Reading a nanobody interface on a PqqD family protein

This site poses a mixed chemical problem: nonpolar helix side chains lie beside acidic residues, lysines and exposed backbone, and a binder must cover the greasy parts while satisfying the polar ones. The target is a PqqD family protein from a Bacteroidales bacterium, and the binder is a nanobody. Every structure and binding outcome here comes from computer prediction, not measurement.

Target: MTSIFNPDTIFQRQKEVVFTFLDHEIMLLNPQTGQYYSFNKVGAYIWELLAKPTSYNELIVSLQAKFDVEKEKCETDTKKFLTLLLDKHLIEIA

Starting binder: QVQLQESGGGLVQAGGSLRLSCAASGRTSSLYAMGWFRQAPGKEREFVAAVYWIGGITYYADSVKGRFTISRDNAKNTVFLQMNSLKPEDTAVYYCAGNSGFGSDRYEENYDYWGKGTQVTVSS

The two are predicted to dock like this:
């Protein structure tokens, strides 16, 4: 299995995704499917970081600096979240 | 694994106040946010409030805004819910919960850890 979570792997938003922030959370809409996704402060922060193409390592460093979570947990959660965003066509590998 | 234990529930007259506490133990570094939910007899469990360990960002259900205040200690192991101007409709079992993921803090299905609950009863 090829790992997409090498430190230098670059992620970026799908440009067609519509989004809005509400009370520090984020709601995303895929206009092709009409499906909505709602994420908390942490998920919203990742989306903000992806305003520009951003490496996996940069995401982890930024999340650890922003939130008090251990590195192993942070990586597990972030990989799971990025996989979800990829599967839902909300982000892409650059 | 995180364990959560609520305390501070009880009987109070309408217009009164109570302060709930939730003690977190175990791998509390795995939590991004803590929240309170409540369940009145015969009703579904509903969101009350949430707070983040870092930055102290808070969220409230519309029904409690201005009356309830959620807060946390600096040691990242206790969350408080100060409940003022209590009404009979605030009567419920109050649950402390921990969100260790990125799903919205407003939905109970996104919380991985739960306390056993503490009863709050507001008499008229």
């Amino acid at each position: 299995m090829t790992s997409i979570f090498n430190p230098d792997t670059i992620f970026q938003r799908q440009k067609e995704v519509v989004f809005t922030f509400l009370d520090h959370e984020i709601m995303l809409l895929n206009p092709q499917t009409g499906q909505y996704y709602s994420f908390n402060k942490v998920g919203a922060y990742i989306w903000e970081l992806l305003a520009k193409p951003t490496s996996y390592n940069e995401l982890i460093v930024s999340l650890q600096a922003k939130f008090d979570v251990e590195k192993e947990k942070c990586e597990t959660d972030t990989k799971k979240f990025l996989t979800l965003l990829l599967d839902k066509h909300l982000i892409e590998i650059a | 694994q995180v364990q959560l234990q609520e305390s501070g529930g009880g009987l109070v007259q309408a217009g009164g106040s109570l302060r709930l506490s939730c003690a977190a133990s175990g791998r509390t570094s795995s939590l991004y946010a803590m929240g309170w939910f409540r369940q009145a007899p015969g009703k579904e469990r509903e969101f009350v409030a949430a707070v983040y360990w870092i930055g102290g960002i808070t969220y409230y259900a519309d029904s409690v805004k201005g009356r309830f205040t959620i807060s946390r200690d600096n040691a990242k192991n206790t969350v408080f819910l100060q409940m003022n101007s209590l009404k009979p409709e605030d009567t419920a079992v109050y649950y402390c919960a921990g969100n260790s993921g990125f799903g919205s803090d407003r939905y109970e299905e996104n919380y991985d850890y739960w306390g056993k609950g503490t009863q709050v009863t507001v008499s008229s």

Numbering runs sequentially along each chain, not by an antibody scheme. Every swap is in the binder, and each mutant is compared with the parent sequence, the best design so far.

Ser30 in CDR1 rests against target Lys73, while Ser104 in CDR3 hydrogen-bonds to target Glu25 and touches Ser38. Do S30D and S104D loosen the hold?

Result: Yes, the predicted hold is far weaker, with no reliable pose. Aspartate beside target Glu25 may be repelled, though either swap could be responsible.

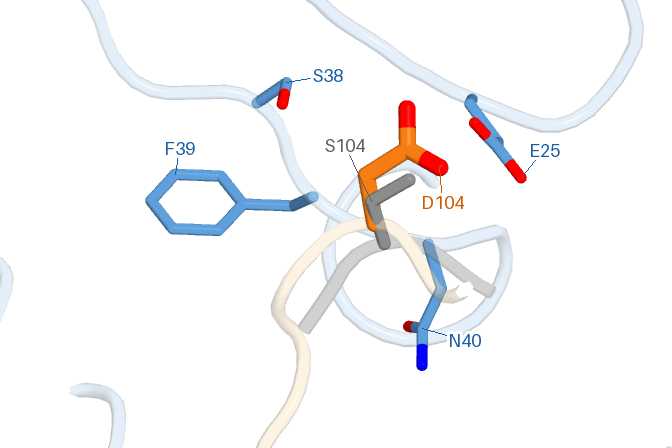
S104D near target Glu25 and Ser38, with the old side chain gray, the new one orange and target residues blue. Each close-up shows one of several predicted models, with close polar atoms joined by dashes; only those that persist from model to model count as bonds in the text.

Tyr32 in CDR1 lies against target Val42, Val69 and Asp77, hydrogen-bonding to the last. Should we expect Y32R to boost binding?

Result: No, expect a steep decline and no dependable pose. Arginine could pair with the aspartate, but probably replaces the ring poorly against the valines.

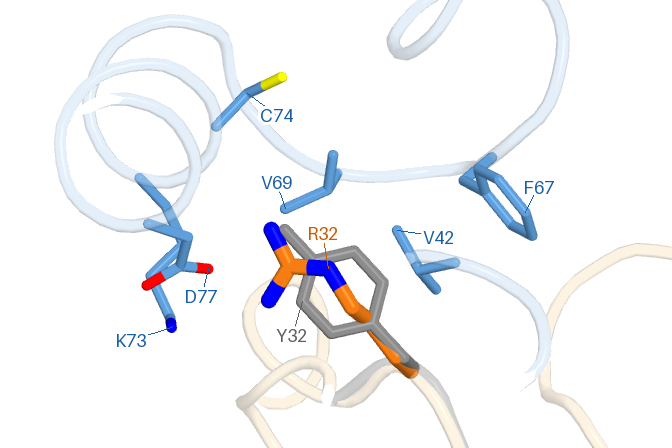
Y32R overlaid on the parent's pose, near target Val42, Val69 and Asp77.

Tyr59 in CDR2 contacts target Asp23 and His24, and the backbone of Ser100 in CDR3 bonds to target Lys73. What happens with Y59I and S100T?

Result: Predicted binding is roughly unchanged, so the parent stays. Ile59 grazes target Asp23, His24 and Glu25, and Thr100 brushes Asp77. Binder Ser30 loses target Lys73, and binder Tyr52 loses its bond to Asn40, suggesting some slack in these contacts.

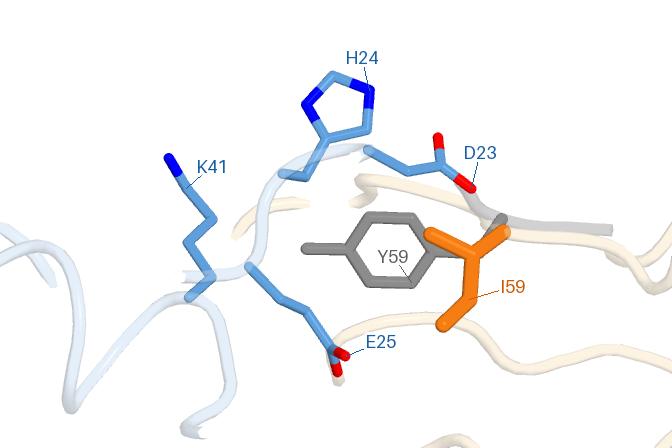
Y59I beside target Asp23, His24 and Glu25.

Phe102 in CDR3 nestles among target Val42, Gly43, Ile46, Asp77 and Phe81, pairing backbones with Asn40. Does F102W, with Y59H beside target Asp23 and His24, weaken the hold?

Result: Yes, sharply, and the prediction settles on no pose. Tryptophan may be too large, but its effect is not isolated.

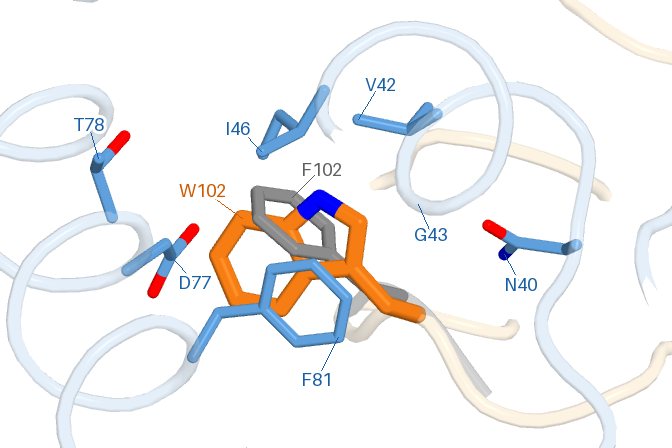
F102W among target Val42, Ile46 and Phe81.

Ser29 in CDR1 has no lasting contact, whereas Tyr32 covers target Val42 and Val69. Should S29T with Y32S boost binding?

Result: No, a large decline is predicted, without a trustworthy pose. Losing the ring is the likelier cause, since Y32R also removes it.

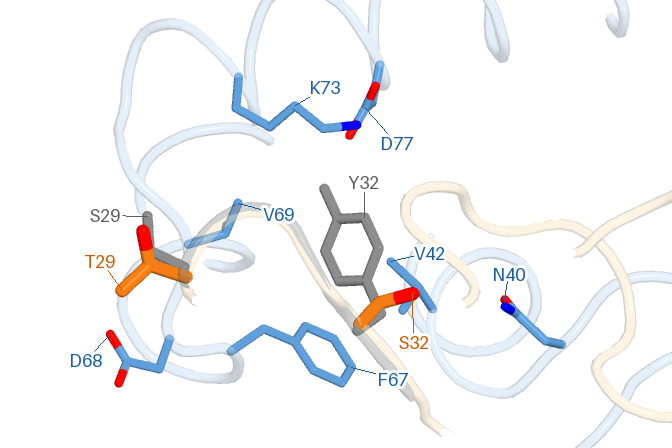
Y32S and S29T overlaid on the parent's pose, near target Val42, Val69 and Asp77.

Ser30 touches target Lys73, and the backbone of Gly103 in CDR3 bonds to target Asn40. What follows from S30E and G103R?

Result: Modelled binding gets much weaker, with no convincing pose. Any attraction between glutamate and the lysine seems insufficient, and the contacts cannot assign blame.

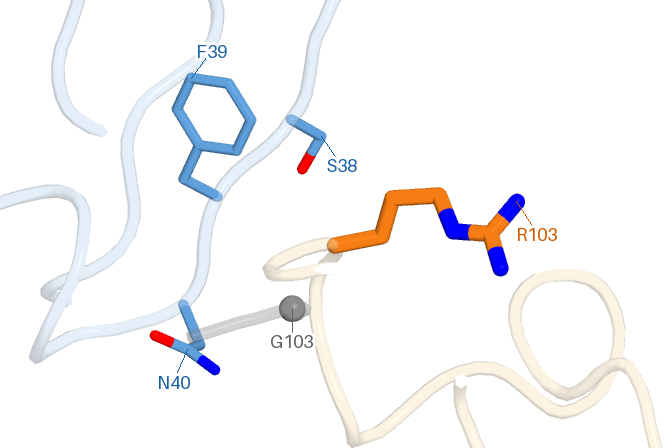
G103R beside target Ser38, Phe39 and Asn40.

Ser29 makes no steady contact, and Tyr59 leans on target Asp23 and His24. Do S29I and Y59I reduce the hold?

Result: No, the predicted hold becomes firmer, and this mutant becomes the parent sequence. Ile29 just reaches target Lys73, while Ile59 skims Asp23 and Glu25. Y59I brought no gain alongside S100T, which hints at Ile29, but such light contacts explain little.

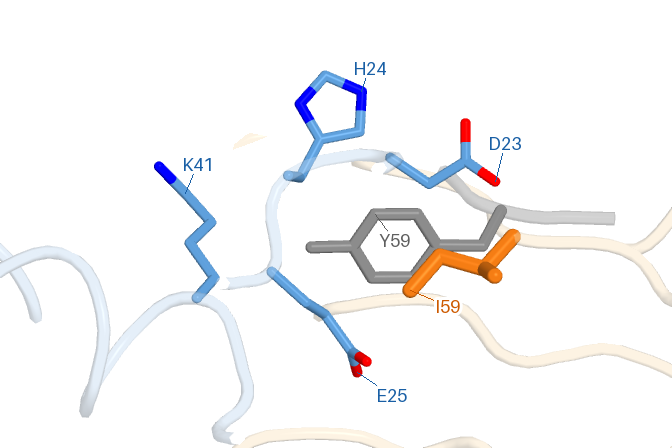
Y59I near target Asp23, His24 and Glu25.

Ser100 bonds to target Lys73 through its backbone. Can we expect a boost from S100W?

Result: No, expect a severe drop and no reliable pose. Threonine was tolerated here, so the bulky indole probably lacks room.

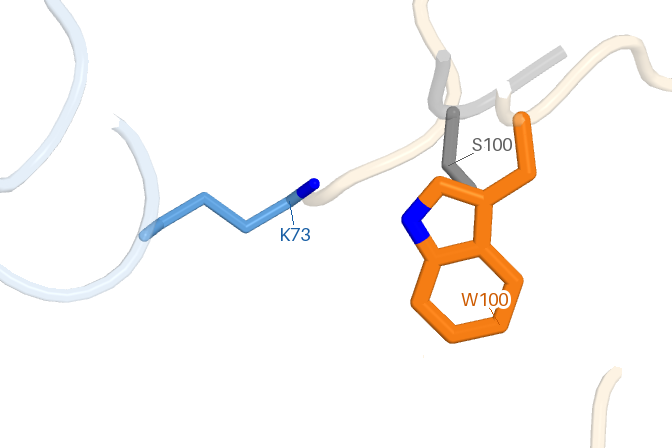
S100W next to target Lys73.

Ser30 now touches target Lys73 and bonds to it through its backbone. Tyr52 in CDR2 packs against and hydrogen-bonds to target Asn40 and Lys41. What do S30R and Y52K do?

Result: Predicted binding gets far weaker, and no clear pose emerges. Each swap puts positive charge near a target lysine, so either may be repelled.

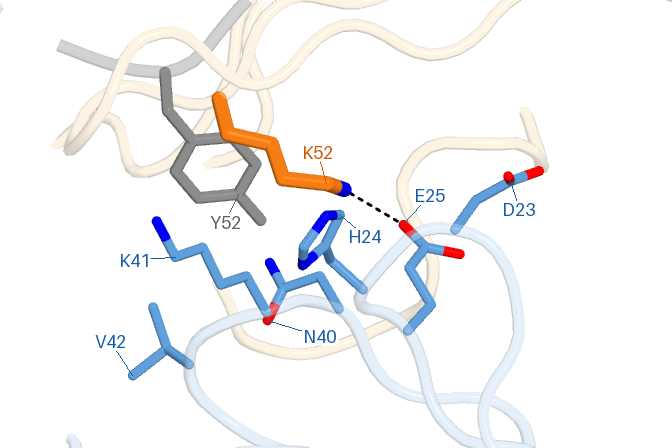
Y52K near target Asn40 and Lys41.

Phe102 fills the hollow by target Ile46 and Phe81. Asp105 in CDR3 hydrogen-bonds to target Asn40 and, through its backbone, to the like-charged Glu25. Do F102L and D105Y loosen the hold?

Result: Yes, greatly, and the modelled pose is unreliable. Leucine may underfill the hollow, or tyrosine may disrupt the hydrogen bonds, outweighing any relief of repulsion.

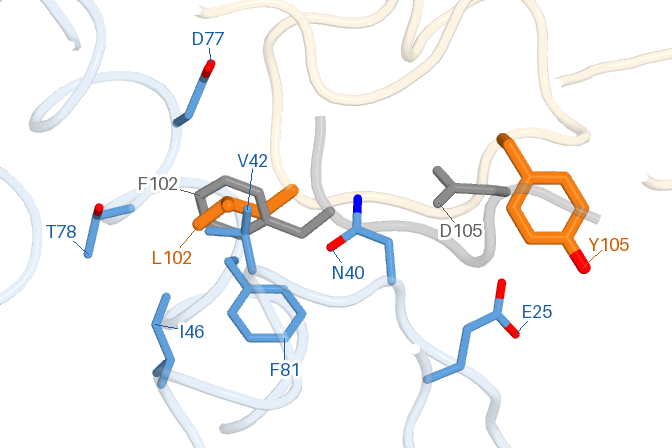
F102L and D105Y with target Glu25, Asn40, Ile46 and Phe81.

Phe102 and Gly103 both bond to target Asn40 through their backbones. Should F102V with G103P strengthen binding?

Result: No, a steep decline is predicted, with no settled pose. Valine offers less packing surface and proline lacks a backbone NH; either could matter.

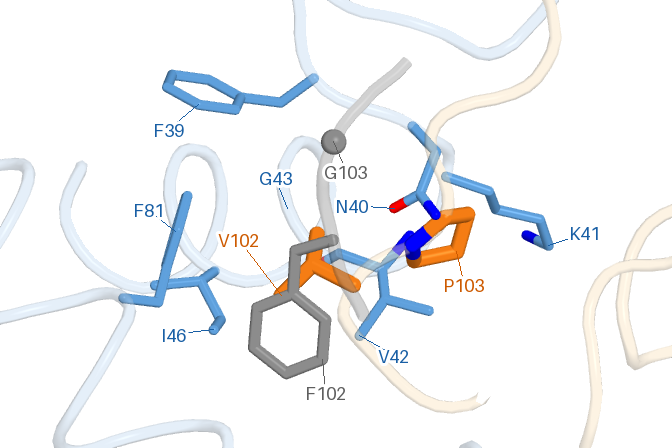
F102V and G103P overlaid on the parent's pose, near target Asn40 and Phe81.

The Phe102 ring contacts target Val42, Ile46 and Phe81. What happens with F102N alone?

Result: Computed binding gets much weaker, leaving no dependable pose. A small polar amide presumably cannot replace a ring in this largely nonpolar hollow.

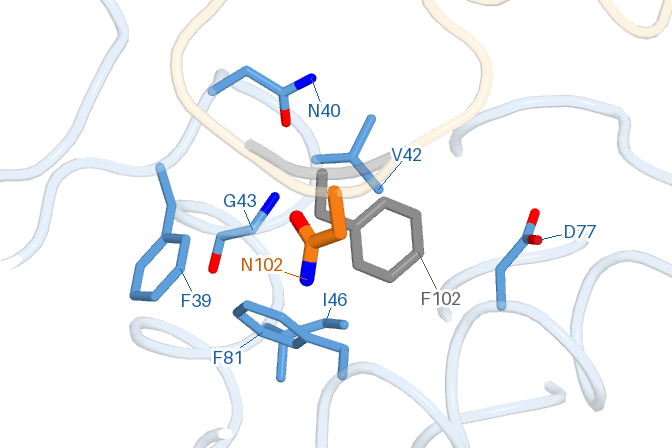
F102N overlaid on the parent's pose, among target Val42, Ile46 and Phe81.

Ile54 in CDR2 sits against target Phe67. Does I54S reduce the hold?

Result: No, the predicted hold is firmer, and the swap is carried forward. Ser54 still touches target Phe67, although binder Ser104 loses a backbone bond to Ser38. The contacts do not explain the gain; perhaps serine better suits the polar neighbours, target Lys66 and Asp68.

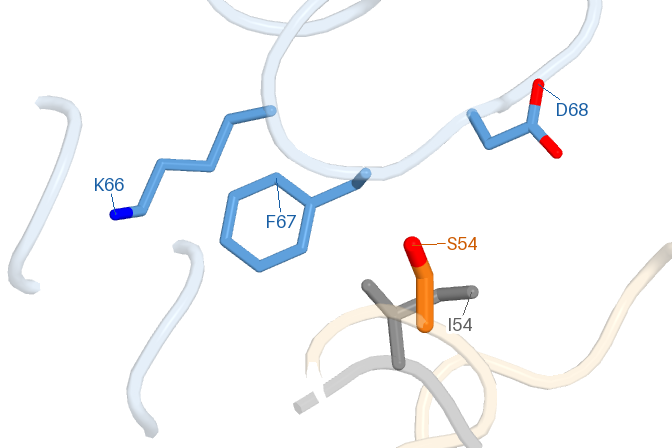
I54S beside target Lys66, Phe67 and Asp68.

Ser104 and Asp105 hydrogen-bond to target Glu25, and Asp105 also to Asn40. Should S104V with D105E boost binding?

Result: No, expect a large decline and no credible pose. Valine removes a hydroxyl and glutamate lengthens an acid near target Glu25, so either may upset this network.

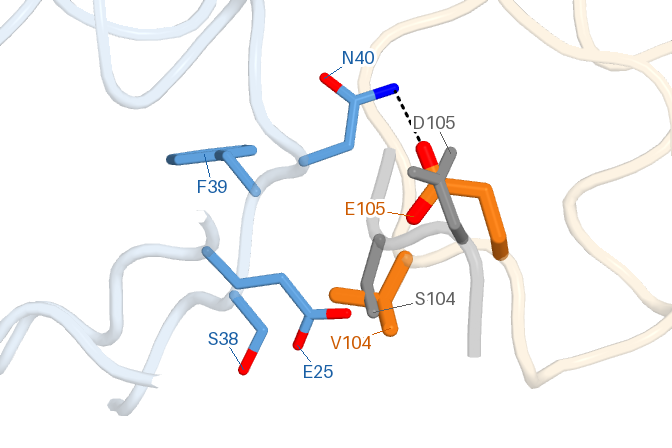
S104V and D105E near target Glu25, Ser38 and Asn40.

Ile59 skims target Asp23 and Glu25, and Gly103 makes its backbone bond to target Asn40. What happens with I59Y and G103L?

Result: Predicted binding improves, and both swaps enter the parent sequence. Tyr59 packs against target Asp23, while Leu103 keeps the bond and adds target Phe39. Binder Arg27 gains a salt bridge to target Glu70, Phe102 reaches target Thr78, and Tyr32 trades target Lys73 and Asp77 for Phe67. Added packing plausibly helps, but neither swap is isolated.

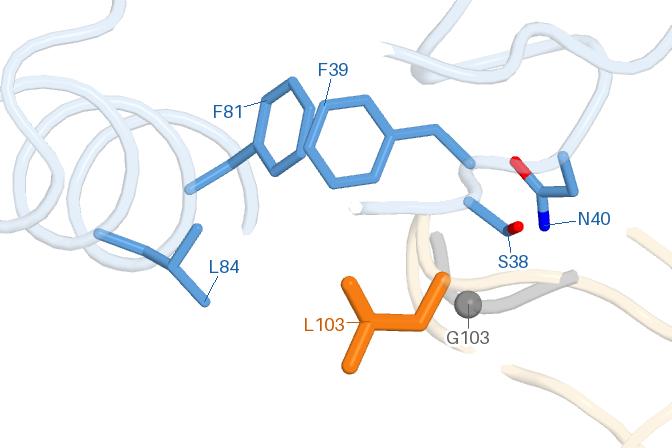
G103L near target Phe39, Phe81 and Leu84.

Phe102 now touches target Thr78 as well as Val42, Ile46 and Phe81. Does F102G weaken the hold?

Result: Yes, the predicted hold falls drastically, with no reliable pose. Glycine can still make backbone bonds, so the missing ring, and perhaps added flexibility, is the likely cause.

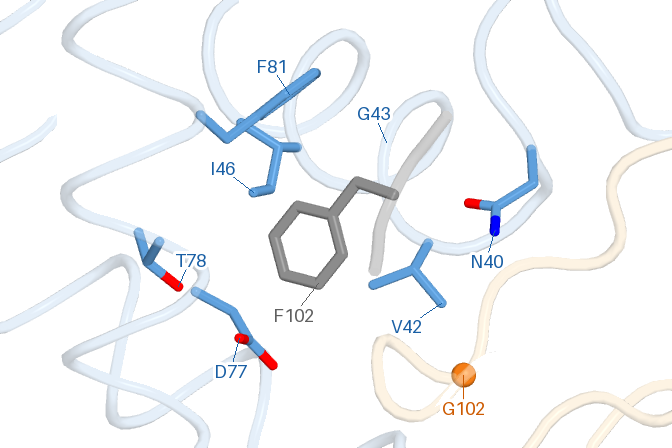
F102G overlaid on the parent's pose, near target Ile46, Thr78 and Phe81.

Arg106 in CDR3 forms a salt bridge with target Asp23, and Phe102 occupies its hollow. Should F102G with R106P boost binding?

Result: No, a steep decline is predicted, again without a firm pose. F102G does this alone, so we learn little about Arg106.

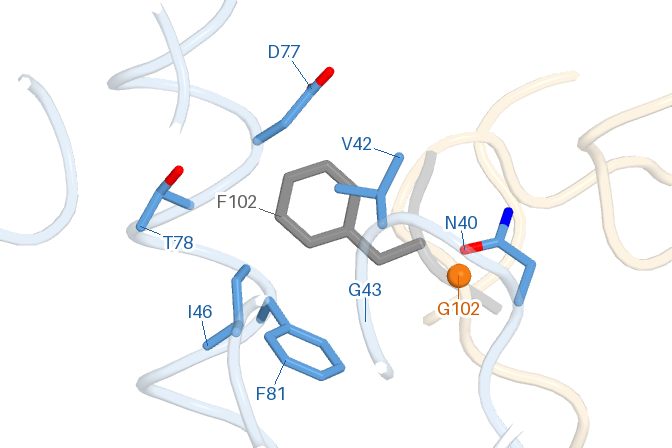
F102G among target Val42, Ile46 and Phe81.

Tyr32 covers target Val42, Phe67 and Val69, and Phe102 reaches target Thr78. What follows from Y32S and F102Y?

Result: Predicted binding gets far weaker. Tyr102 keeps the old contacts and adds a hydrogen bond to target Thr78, but Ser32 has no steady partner. Binder Arg27 loses target Glu70, and Ser30 and Ser100 lose target Lys73. This points toward Y32S, without clearing F102Y.

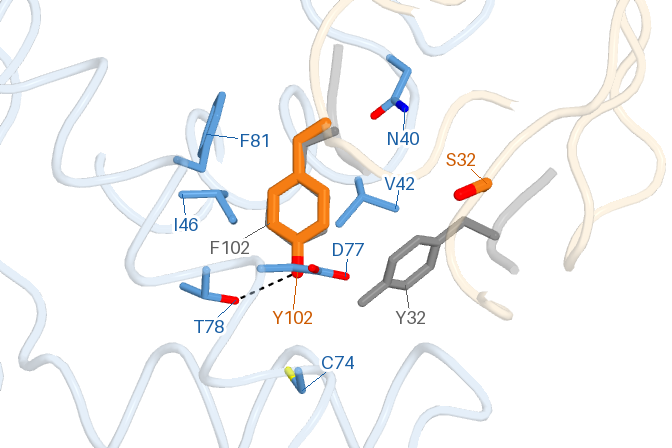
F102Y and Y32S with target Val42, Asp77, Thr78 and Phe81.

The best design carries S29I, I54S and G103L, with Tyr59 restored. It has a confidently modelled interface and is predicted to bind far better than the start.

Final binder: QVQLQESGGGLVQAGGSLRLSCAASGRTISLYAMGWFRQAPGKEREFVAAVYWSGGITYYADSVKGRFTISRDNAKNTVFLQMNSLKPEDTAVYYCAGNSGFLSDRYEENYDYWGKGTQVTVSS

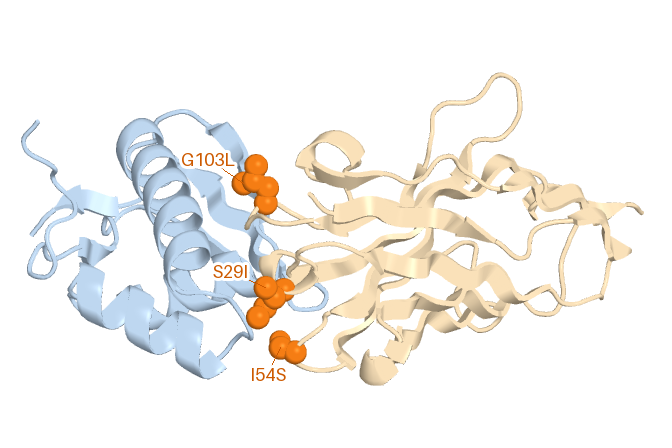
The final complex, with the target pale blue, the binder pale orange and side chains that differ from the start as orange spheres.

The predictions favor two aromatic anchors: binder Phe102 in the hollow lined by target Val42, Ile46 and Phe81, and Tyr32 over target Val42, Phe67 and Val69. Around them, they favor keeping the CDR3 backbone and Tyr52 bonded to target Asn40, with Ser104 and Asp105 engaging target Glu25. Small side chains suit binder positions 54 and 100. Isoleucine at 29 and leucine at 103 each arrive in an improved pair, and position 59 accepts tyrosine or isoleucine. The predictions disfavor removing either ring or crowding position 100 and, less certainly because those swaps come in pairs, placing charge at 30 or reworking 52, 104 and 105.